Nanobody mutants against the resolvase RecU

The target is the Holliday junction resolvase RecU from Mycoplasmatota: MILETIINNTLDFYNQNNVAIMHKKMLDISFKKIGKDLTVKDAFVLKKSTVDYYGIYKGIFVAFEAKSTKENTLNLKQIQEHQLNYLKKIRHHHGCAFLIIFFKEFERFFLLDIAKLDLNQKSISLNFLEQNGIEVILTYPGIIDFADHIFDML

The starting nanobody, numbered sequentially along its chain: QVQLVETGGGLVQPGGSLRLSCAASGFTFSSYSMGWARQVPGKGLEWVSRIGKVGTTYYQDSVKGRFTISRDNAKSTVYLQMNSLKPEDTAVYYCAKIDLDETELDFLWGQGTQVTVSS

This is the structural model for those sequences.
């Protein structure tokens, strides 16, 4: 996924330049056996209970999920209920919790504070994000700089 | 084989204008973002402008209002109109093909064209 690549580049940039410490969550797995070649046998994906990305910026816990669509709307079913619940909990504890939404055909990226998400709607449109989100721009060397907007989503 | 060929550079006085062109071949031009970056001697690359496949434009703050990026998909060409040029705009300007549809983010550059803004 190109969006994941761009986010990983952005997080690496933050880590390398002491802007923030942020990580992509690895798969939670359970397994019965590790082979002599360090292969994992009979592995199971554990229950997903958090979002894919988290870290700290200037003392603020930051958590976000990233989604992309080929359409001009993002169907809310693409955001799993456990992801929404986790983001709401972070916000309740005064952390920064948001979505990064990439519209592939329009090549546009938006941040959406979870507090602005209307769960009574079935989708998030490009027009909605133009009014309620924060657009971020892909720049050389391949990052979308969102850190300056973290204080705007508290 | 993918090729990007920049033209239109040259020497111009401060306040003048130049129009850069980038002729593209070897790929489906209309399917990709295109852009311009520049390099001052002894410095790294600095992005200047980008135009998406659907025509959305982006500009670095230092050129906003002075530079205009455009594309002609029928001619497989991207342009950079540079107005109100300043000495600090002096650089080699590179055209870029930008691939956002792959798993790896990729920038393919042309050979560059020199722009010199000097009295």
């Amino acid at each position: 996924m190109i969006l994941e690549t761009i986010i990983n580049n952005t997080l690496d940039f933050y880590n390398q330049n002491n802007v923030a410490i942020m990580h992509k969550k690895m798969l939670d797995i359970s397994f019965k056996k590790i082979g002599k070649d360090l292969t994992v046998k009979d592995a199971f994906v554990l229950k997903k209970s958090t979002v894919d990305y988290y870290g700290i910026y200037k003392g603020i816990f930051v958590a976000f999920e990233a989604k992309s669509t080929k359409e001009n709307t993002l169907n809310l079913k693409q955001i799993q209920e456990h992801q929404l619940n986790y983001l709401k909990k972070i916000r309740h504890h005064h952390g920064c919790a948001f979505l990064i939404i990439f519209f592939k055909e329009f090549e546009r990226f938006f941040l959406l504070d979870i507090a602005k998400l209307d769960l009574n709607q079935k989708s998030i449109s490009l027009n909605f994000l133009e009014q309620n989100g924060i657009e971020v721009i892909l720049t050389y060397p391949g990052i979308i700089d969102f850190a300056d907007h973290i204080f705007d989503m508290l | 084989q993918v090729q990007l060929v920049e033209t239109g550079g040259g020497l111009v006085q401060p306040g003048g204008s130049l129009r850069l062109s980038c002729a593209a071949s070897g790929f489906t031009f209309s399917s990709y973002s295109m852009g311009w970056a520049r390099q001052v001697p002894g410095k790294g690359l600095e992005w200047v402008s980008r135009i998406g496949k659907v025509g959305t434009t982006y500009y670095q703050d230092s050129v906003k209002g002075r530079f205009t990026i455009s594309r002609d998909n029928a001619k497989s060409t991207v342009y950079l109109q540079m107005n109100s040029l300043k000495p600090e705009d002096t650089a080699v300007y590179y055209c870029a093909k930008i691939d956002l549809d792959e798993t790896e983010l990729d920038f393919l550059w042309g050979q560059g064209t020199q722009v010199t803004v000097s009295s």

All structures and outcomes here are computed predictions, plausible but untested by experiment.

Does histidine in place of the nanobody's Lys53, in CDR2, make a stronger binder, a weaker one, or no difference? A weaker one, by prediction. The lysine forms a salt bridge with target Glu105 and touches Glu107. The mutant cannot be placed reliably, perhaps because mostly neutral histidine suits this acidic patch poorly.

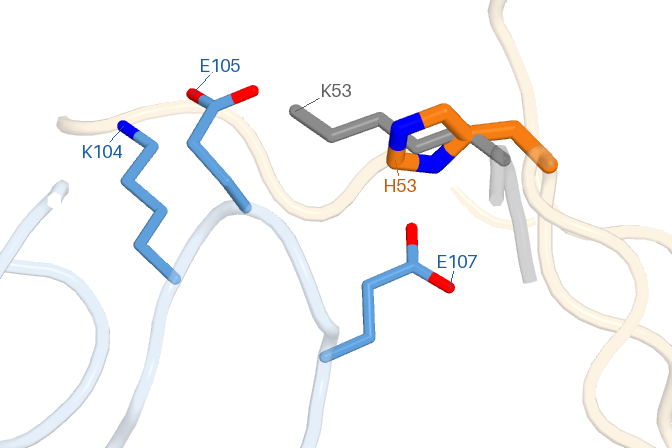
Histidine (orange) in place of Lys53 (gray), with target Glu105 and Glu107 (blue). Dashes in these pictures mark polar contacts in a single prediction; the discussion ignores those that don't recur across predictions.

How does binding respond to isoleucine in place of Leu105 and tyrosine in place of Phe107, both in CDR3? Predicted binding improves, and this becomes the working design. Residue 105 trades target Leu138 for Ile6, while ring 107 shifts from target Gly142 to Tyr140 and Pro141. Either mutation could be responsible.

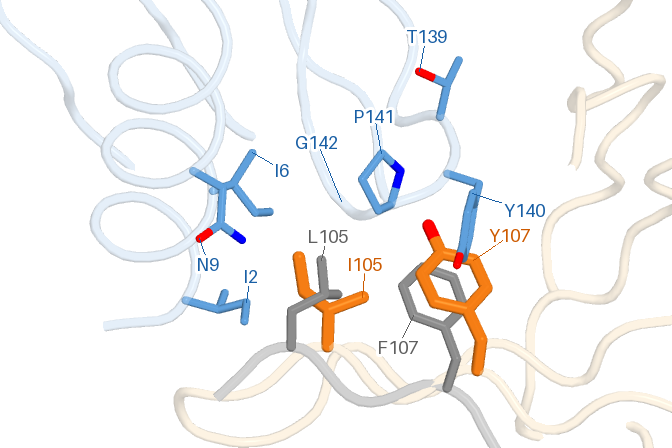
Isoleucine at 105 and tyrosine at 107, with target Ile6, Tyr140, Pro141 and Gly142.

Does tyrosine in place of Thr56, in CDR2, improve recognition of RecU? Yes, modelled recognition improves, and the tyrosine stays. Threonine makes no lasting contact, whereas the longer aromatic side chain lies against target Phe106 and Arg108 and hydrogen-bonds to the latter, probably explaining the gain.

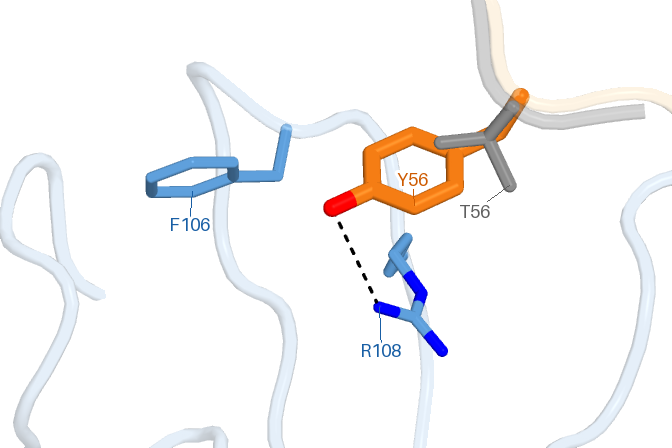
Tyrosine in place of Thr56, with target Phe106 and Arg108.

What is the net effect of leucine in place of Thr103, in CDR3? Essentially none is predicted, so threonine remains. Both hydrogen-bond to target Thr5 through their backbone, which may be why the side chain matters little.

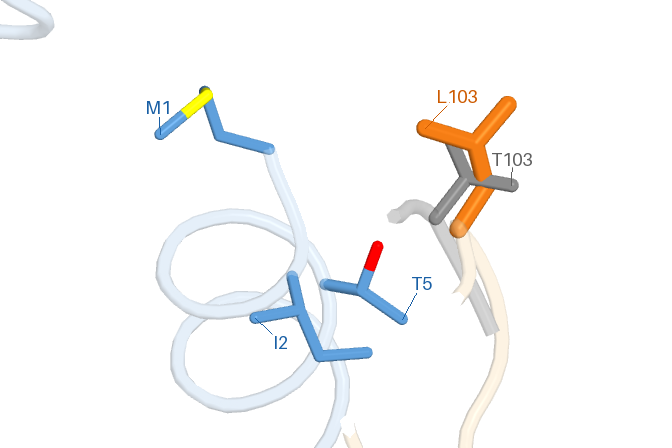
Leucine in place of Thr103, with target Met1, Ile2 and Thr5.

Is RecU held more firmly with proline in place of Tyr58, in CDR2, and histidine in place of Tyr107? No, far less firmly, by prediction, and no reliable pose emerges. Tyr58 hydrogen-bonds to target Glu135 and rests on Ile137, while Tyr107 covers target Tyr140 through Gly142. Losing either tyrosine could account for the drop.

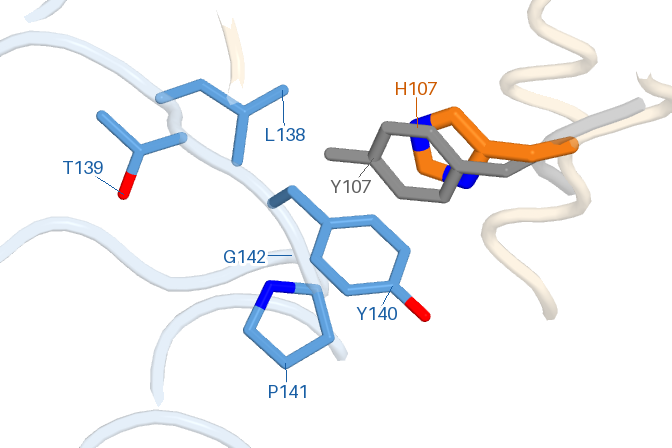
Histidine in place of Tyr107, with target Tyr140, Pro141 and Gly142.

Is the binder stronger, weaker or unchanged with methionine in place of Arg50 and alanine in place of Tyr58, both in CDR2? Weaker, the model suggests. Neither new side chain keeps its predecessor's hydrogen bond, to the target's Leu138 backbone and Glu135 respectively, and the two losses cannot be weighed separately.

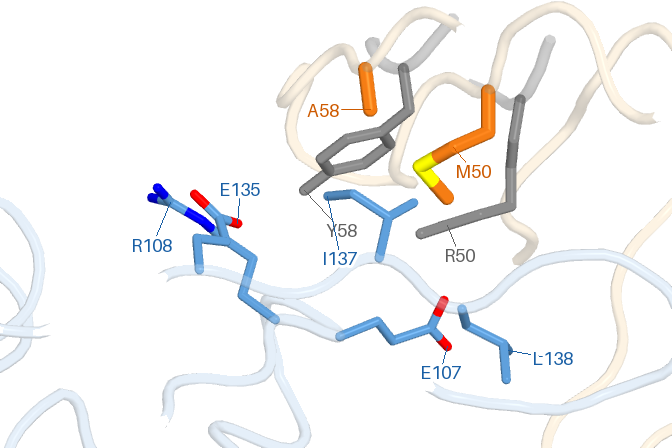
Methionine at 50 and alanine at 58, with target Glu135, Ile137 and Leu138.

How would you characterise binding with tryptophan in place of Ile105? It is predicted to be severely impaired. Isoleucine fits against target Ile6 and Gly142. The mutant has no dependable pose, suggesting too little room for the double ring.

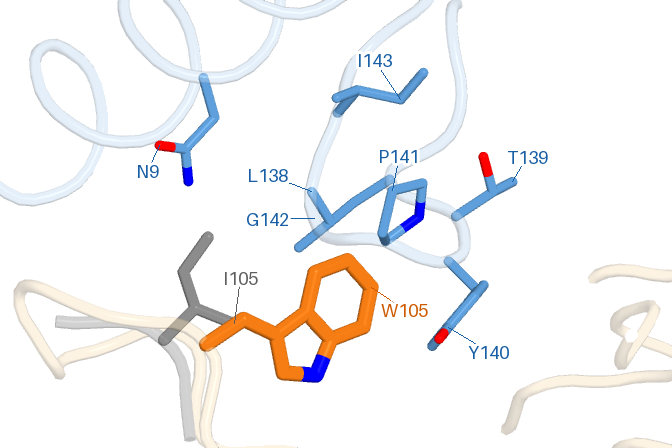
Tryptophan in place of Ile105, with target Asn9, Leu138 and Gly142.

Does serine in place of Leu100, in CDR3, confer better recognition? No, computed recognition worsens greatly. Leucine presses against target Glu107 and Leu138, and with serine the model finds no convincing arrangement. A small polar residue probably cannot replace that hydrophobic bulk.

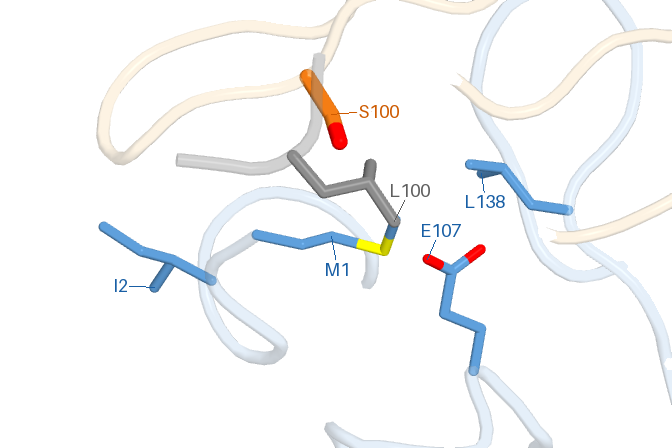
Serine in place of Leu100, with target Ile2, Glu107 and Leu138.

What does threonine in place of Gly52, in CDR2, do to binding overall? It brings a predicted gain and joins the working design. Glycine only grazes target Glu107, while threonine packs against it and may steady the loop. Nearby, binder Lys53 gains a salt bridge to target Glu105, and binder Tyr58 a hydrogen bond to target Arg108.

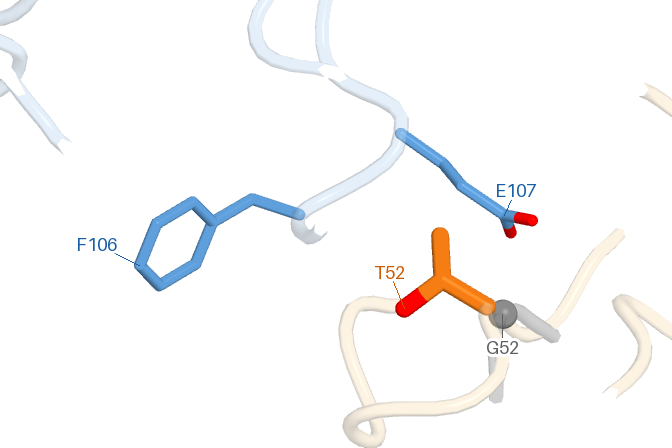
Threonine in place of Gly52, with target Phe106 and Glu107.

Would arginine in place of Lys53 leave the target more firmly bound? No, about as firmly in the model, so lysine stays. Arginine keeps the salt bridge to target Glu105, adds one to Glu107 and hydrogen-bonds to the target's Lys104 backbone. These extras bring no evident benefit, so the shared positive charge may be what counts.

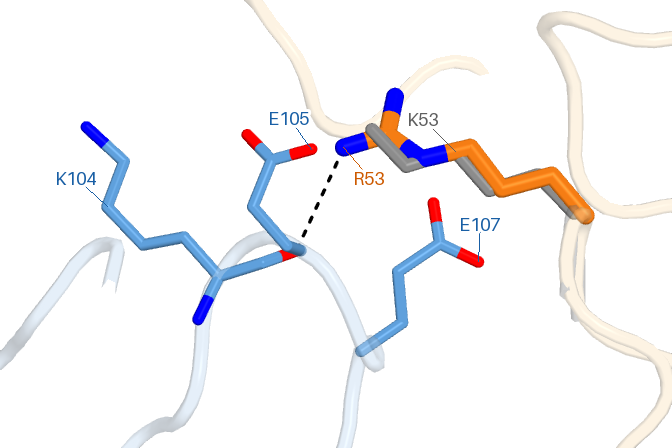
Arginine in place of Lys53, with target Lys104, Glu105 and Glu107.

Where does a mutant with glycine in place of Tyr58 and phenylalanine in place of Tyr107 belong: stronger, weaker or unchanged? Far weaker, by prediction. Glycine forfeits hydrogen bonds to target Arg108 and Glu135 and scarcely reaches Ile137, while phenylalanine still meets target Tyr140. The contacts point toward position 58, though the mutations are not tested apart.

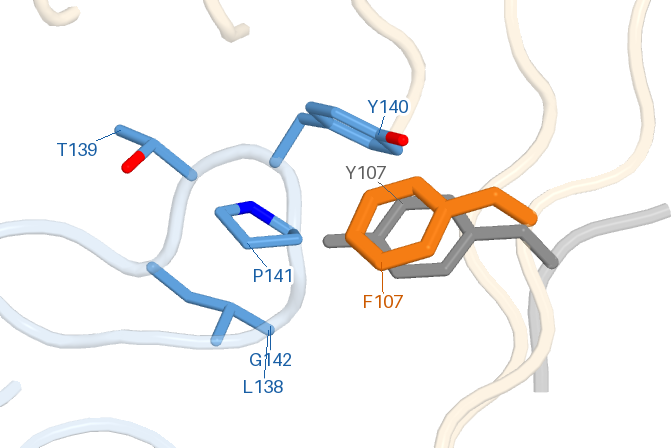
Phenylalanine in place of Tyr107, with target Tyr140, Pro141 and Gly142.

What becomes of binding with glycine in place of Ser33, in CDR1, and leucine in place of Ile105? Modelled binding improves, and both are kept. Residue 33 only brushes target Glu107 either way, and residue 105 keeps target Gly142 but loses Leu138. Binder Arg50 gains a hydrogen bond to the target's Glu107 backbone, but the mutated residues' own contacts do not explain the improvement.

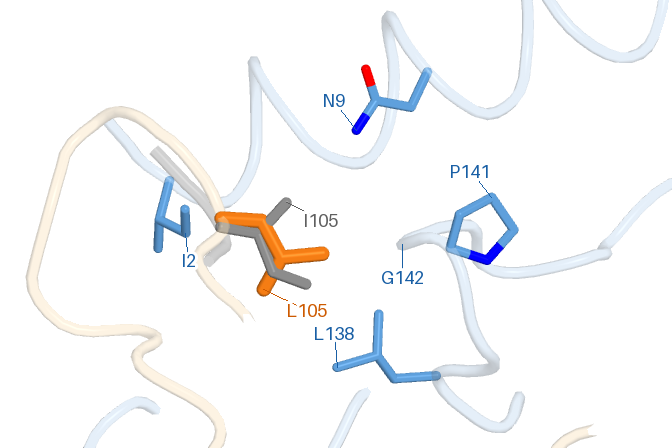
Leucine in place of Ile105, with target Leu138, Pro141 and Gly142.

Is RecU better recognised with phenylalanine in place of Arg50? No, predicted recognition is far worse, with no trustworthy pose. Arginine lies against target Leu138 and donates a hydrogen bond to the target's Glu107 backbone. Phenylalanine cannot make that bond, and its rigid ring may also fit badly.

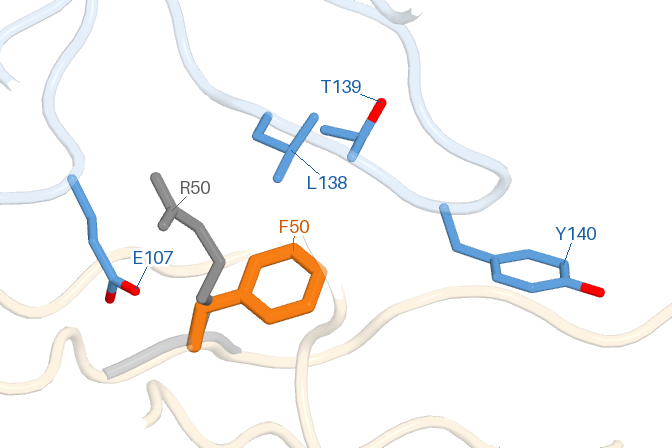
Phenylalanine in place of Arg50, laid onto the earlier design's pose, with target Glu107 and Leu138.

What is the net result of tyrosine in place of Leu100? A loss in predicted binding. Tyrosine retains target Glu107 and Leu138 and adds Phe102, but binder Arg50 moves its hydrogen bond from the backbone of target Glu107 to that of Leu138. The larger ring may be disturbing its neighbours.

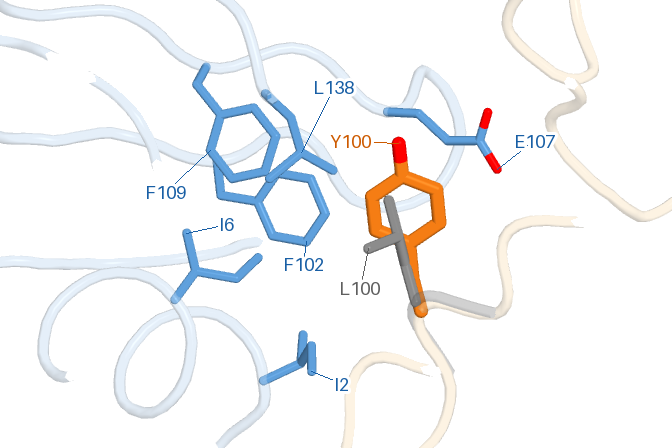
Tyrosine in place of Leu100, with target Phe102, Glu107 and Leu138.

In the present working design, does arginine in place of Lys53 tighten the grip? No, the computed grip is about the same, and lysine is retained. Arginine adds a salt bridge to target Glu107 and hydrogen bonds to the backbone of target Lys104 and Glu105, again without apparent reward.

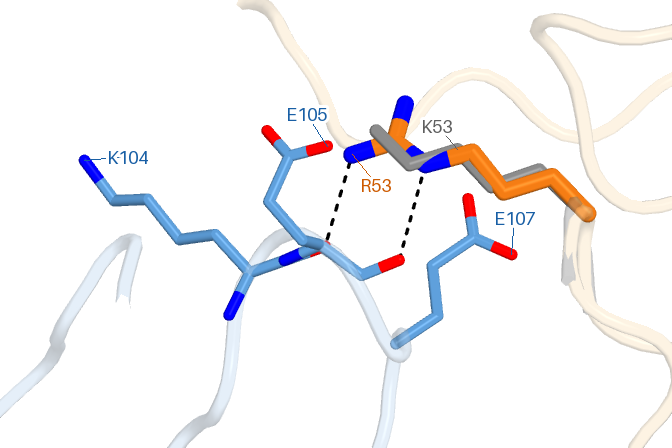
Arginine in place of Lys53, with target Lys104, Glu105 and Glu107.

Would you class isoleucine in place of Leu100 as strengthening, weakening or neutral? Weakening, according to the model. Isoleucine keeps target Glu107 and Leu138 and also reaches Ile2, so the contacts leave the loss unexplained. Branching nearer the backbone may fit less comfortably.

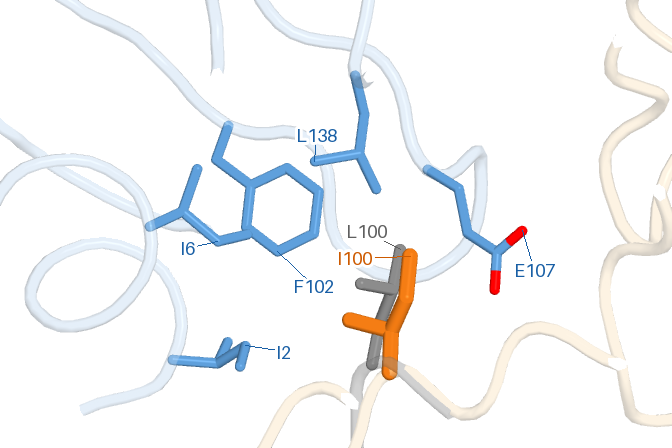
Isoleucine in place of Leu100, with target Ile2, Glu107 and Leu138.

How does binding fare with aspartate in place of Glu104 and isoleucine in place of Leu105, both in CDR3? It is expected to stay about level, and neither is adopted. Either acid merely skims the target near Ile2, and isoleucine adds contact with target Leu138 while keeping Gly142.

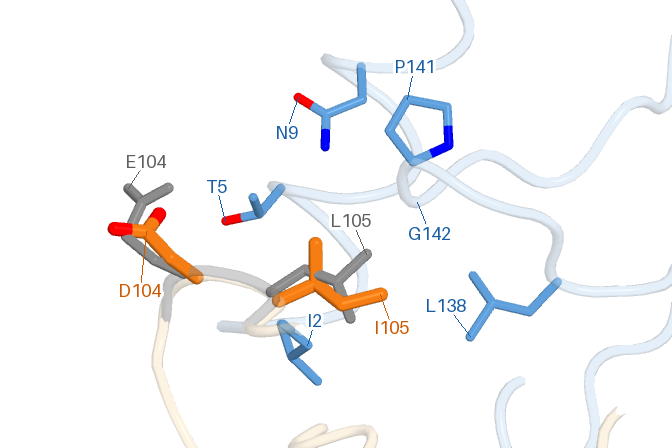
Aspartate at 104 and isoleucine at 105, with target Ile2, Thr5, Leu138 and Gly142.

Does tyrosine in place of Lys53 improve recognition? No, predicted recognition falls sharply. Tyrosine still touches target Glu105 and Glu107 and hydrogen-bonds to Glu105, but the salt bridge is gone. Together with histidine and arginine, this suggests that the site favors positive charge.

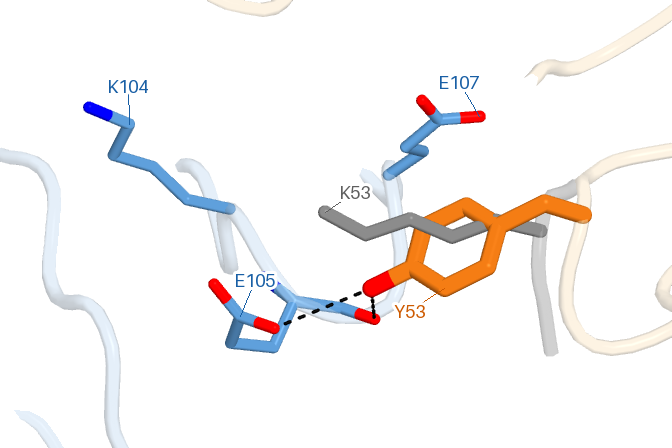
Tyrosine in place of Lys53, with target Lys104, Glu105 and Glu107.

The best design overall, predicted to bind far better than the start, carries Gly33, Thr52, Tyr56 and Tyr107, with leucine back at 105: QVQLVETGGGLVQPGGSLRLSCAASGFTFSSYGMGWARQVPGKGLEWVSRITKVGYTYYQDSVKGRFTISRDNAKSTVYLQMNSLKPEDTAVYYCAKIDLDETELDYLWGQGTQVTVSS

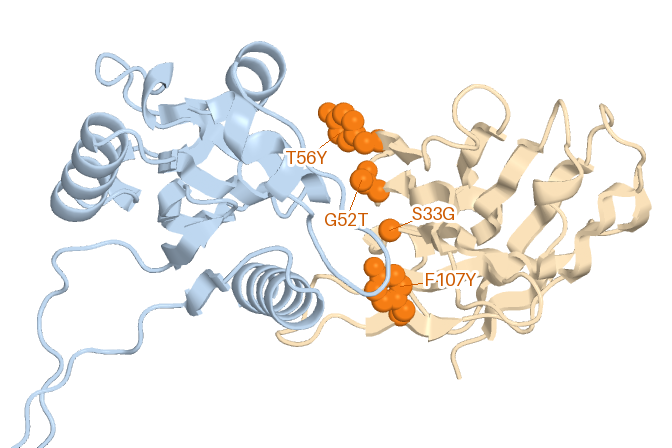
The final complex, with RecU pale blue, the nanobody pale orange and side chains that differ from the start as orange spheres.

Against RecU, the predictions favor an interface carried by CDR2 and CDR3. In CDR2 they favor lysine or arginine at 53 facing target Glu105 and Glu107, arginine at 50 to bond with the target backbone, and threonine at 52. Binder Val54 and Tyr56 cover target Phe106, while binder Tyr58 engages target Arg108, Glu135 and Ile137.

In CDR3 they favor leucine at 100, leucine or isoleucine at 105, and an aromatic ring, tyrosine in the best design, at 107. That ring joins framework Leu45 and Trp109 around target Tyr140. Position 103 bonds through its backbone and accepts threonine or leucine. The predictions argue against neutral rings at 50 or 53, tryptophan at 105, and serine, tyrosine or isoleucine at 100. Removing Tyr58 also looks unwise, although that evidence comes only from double mutants.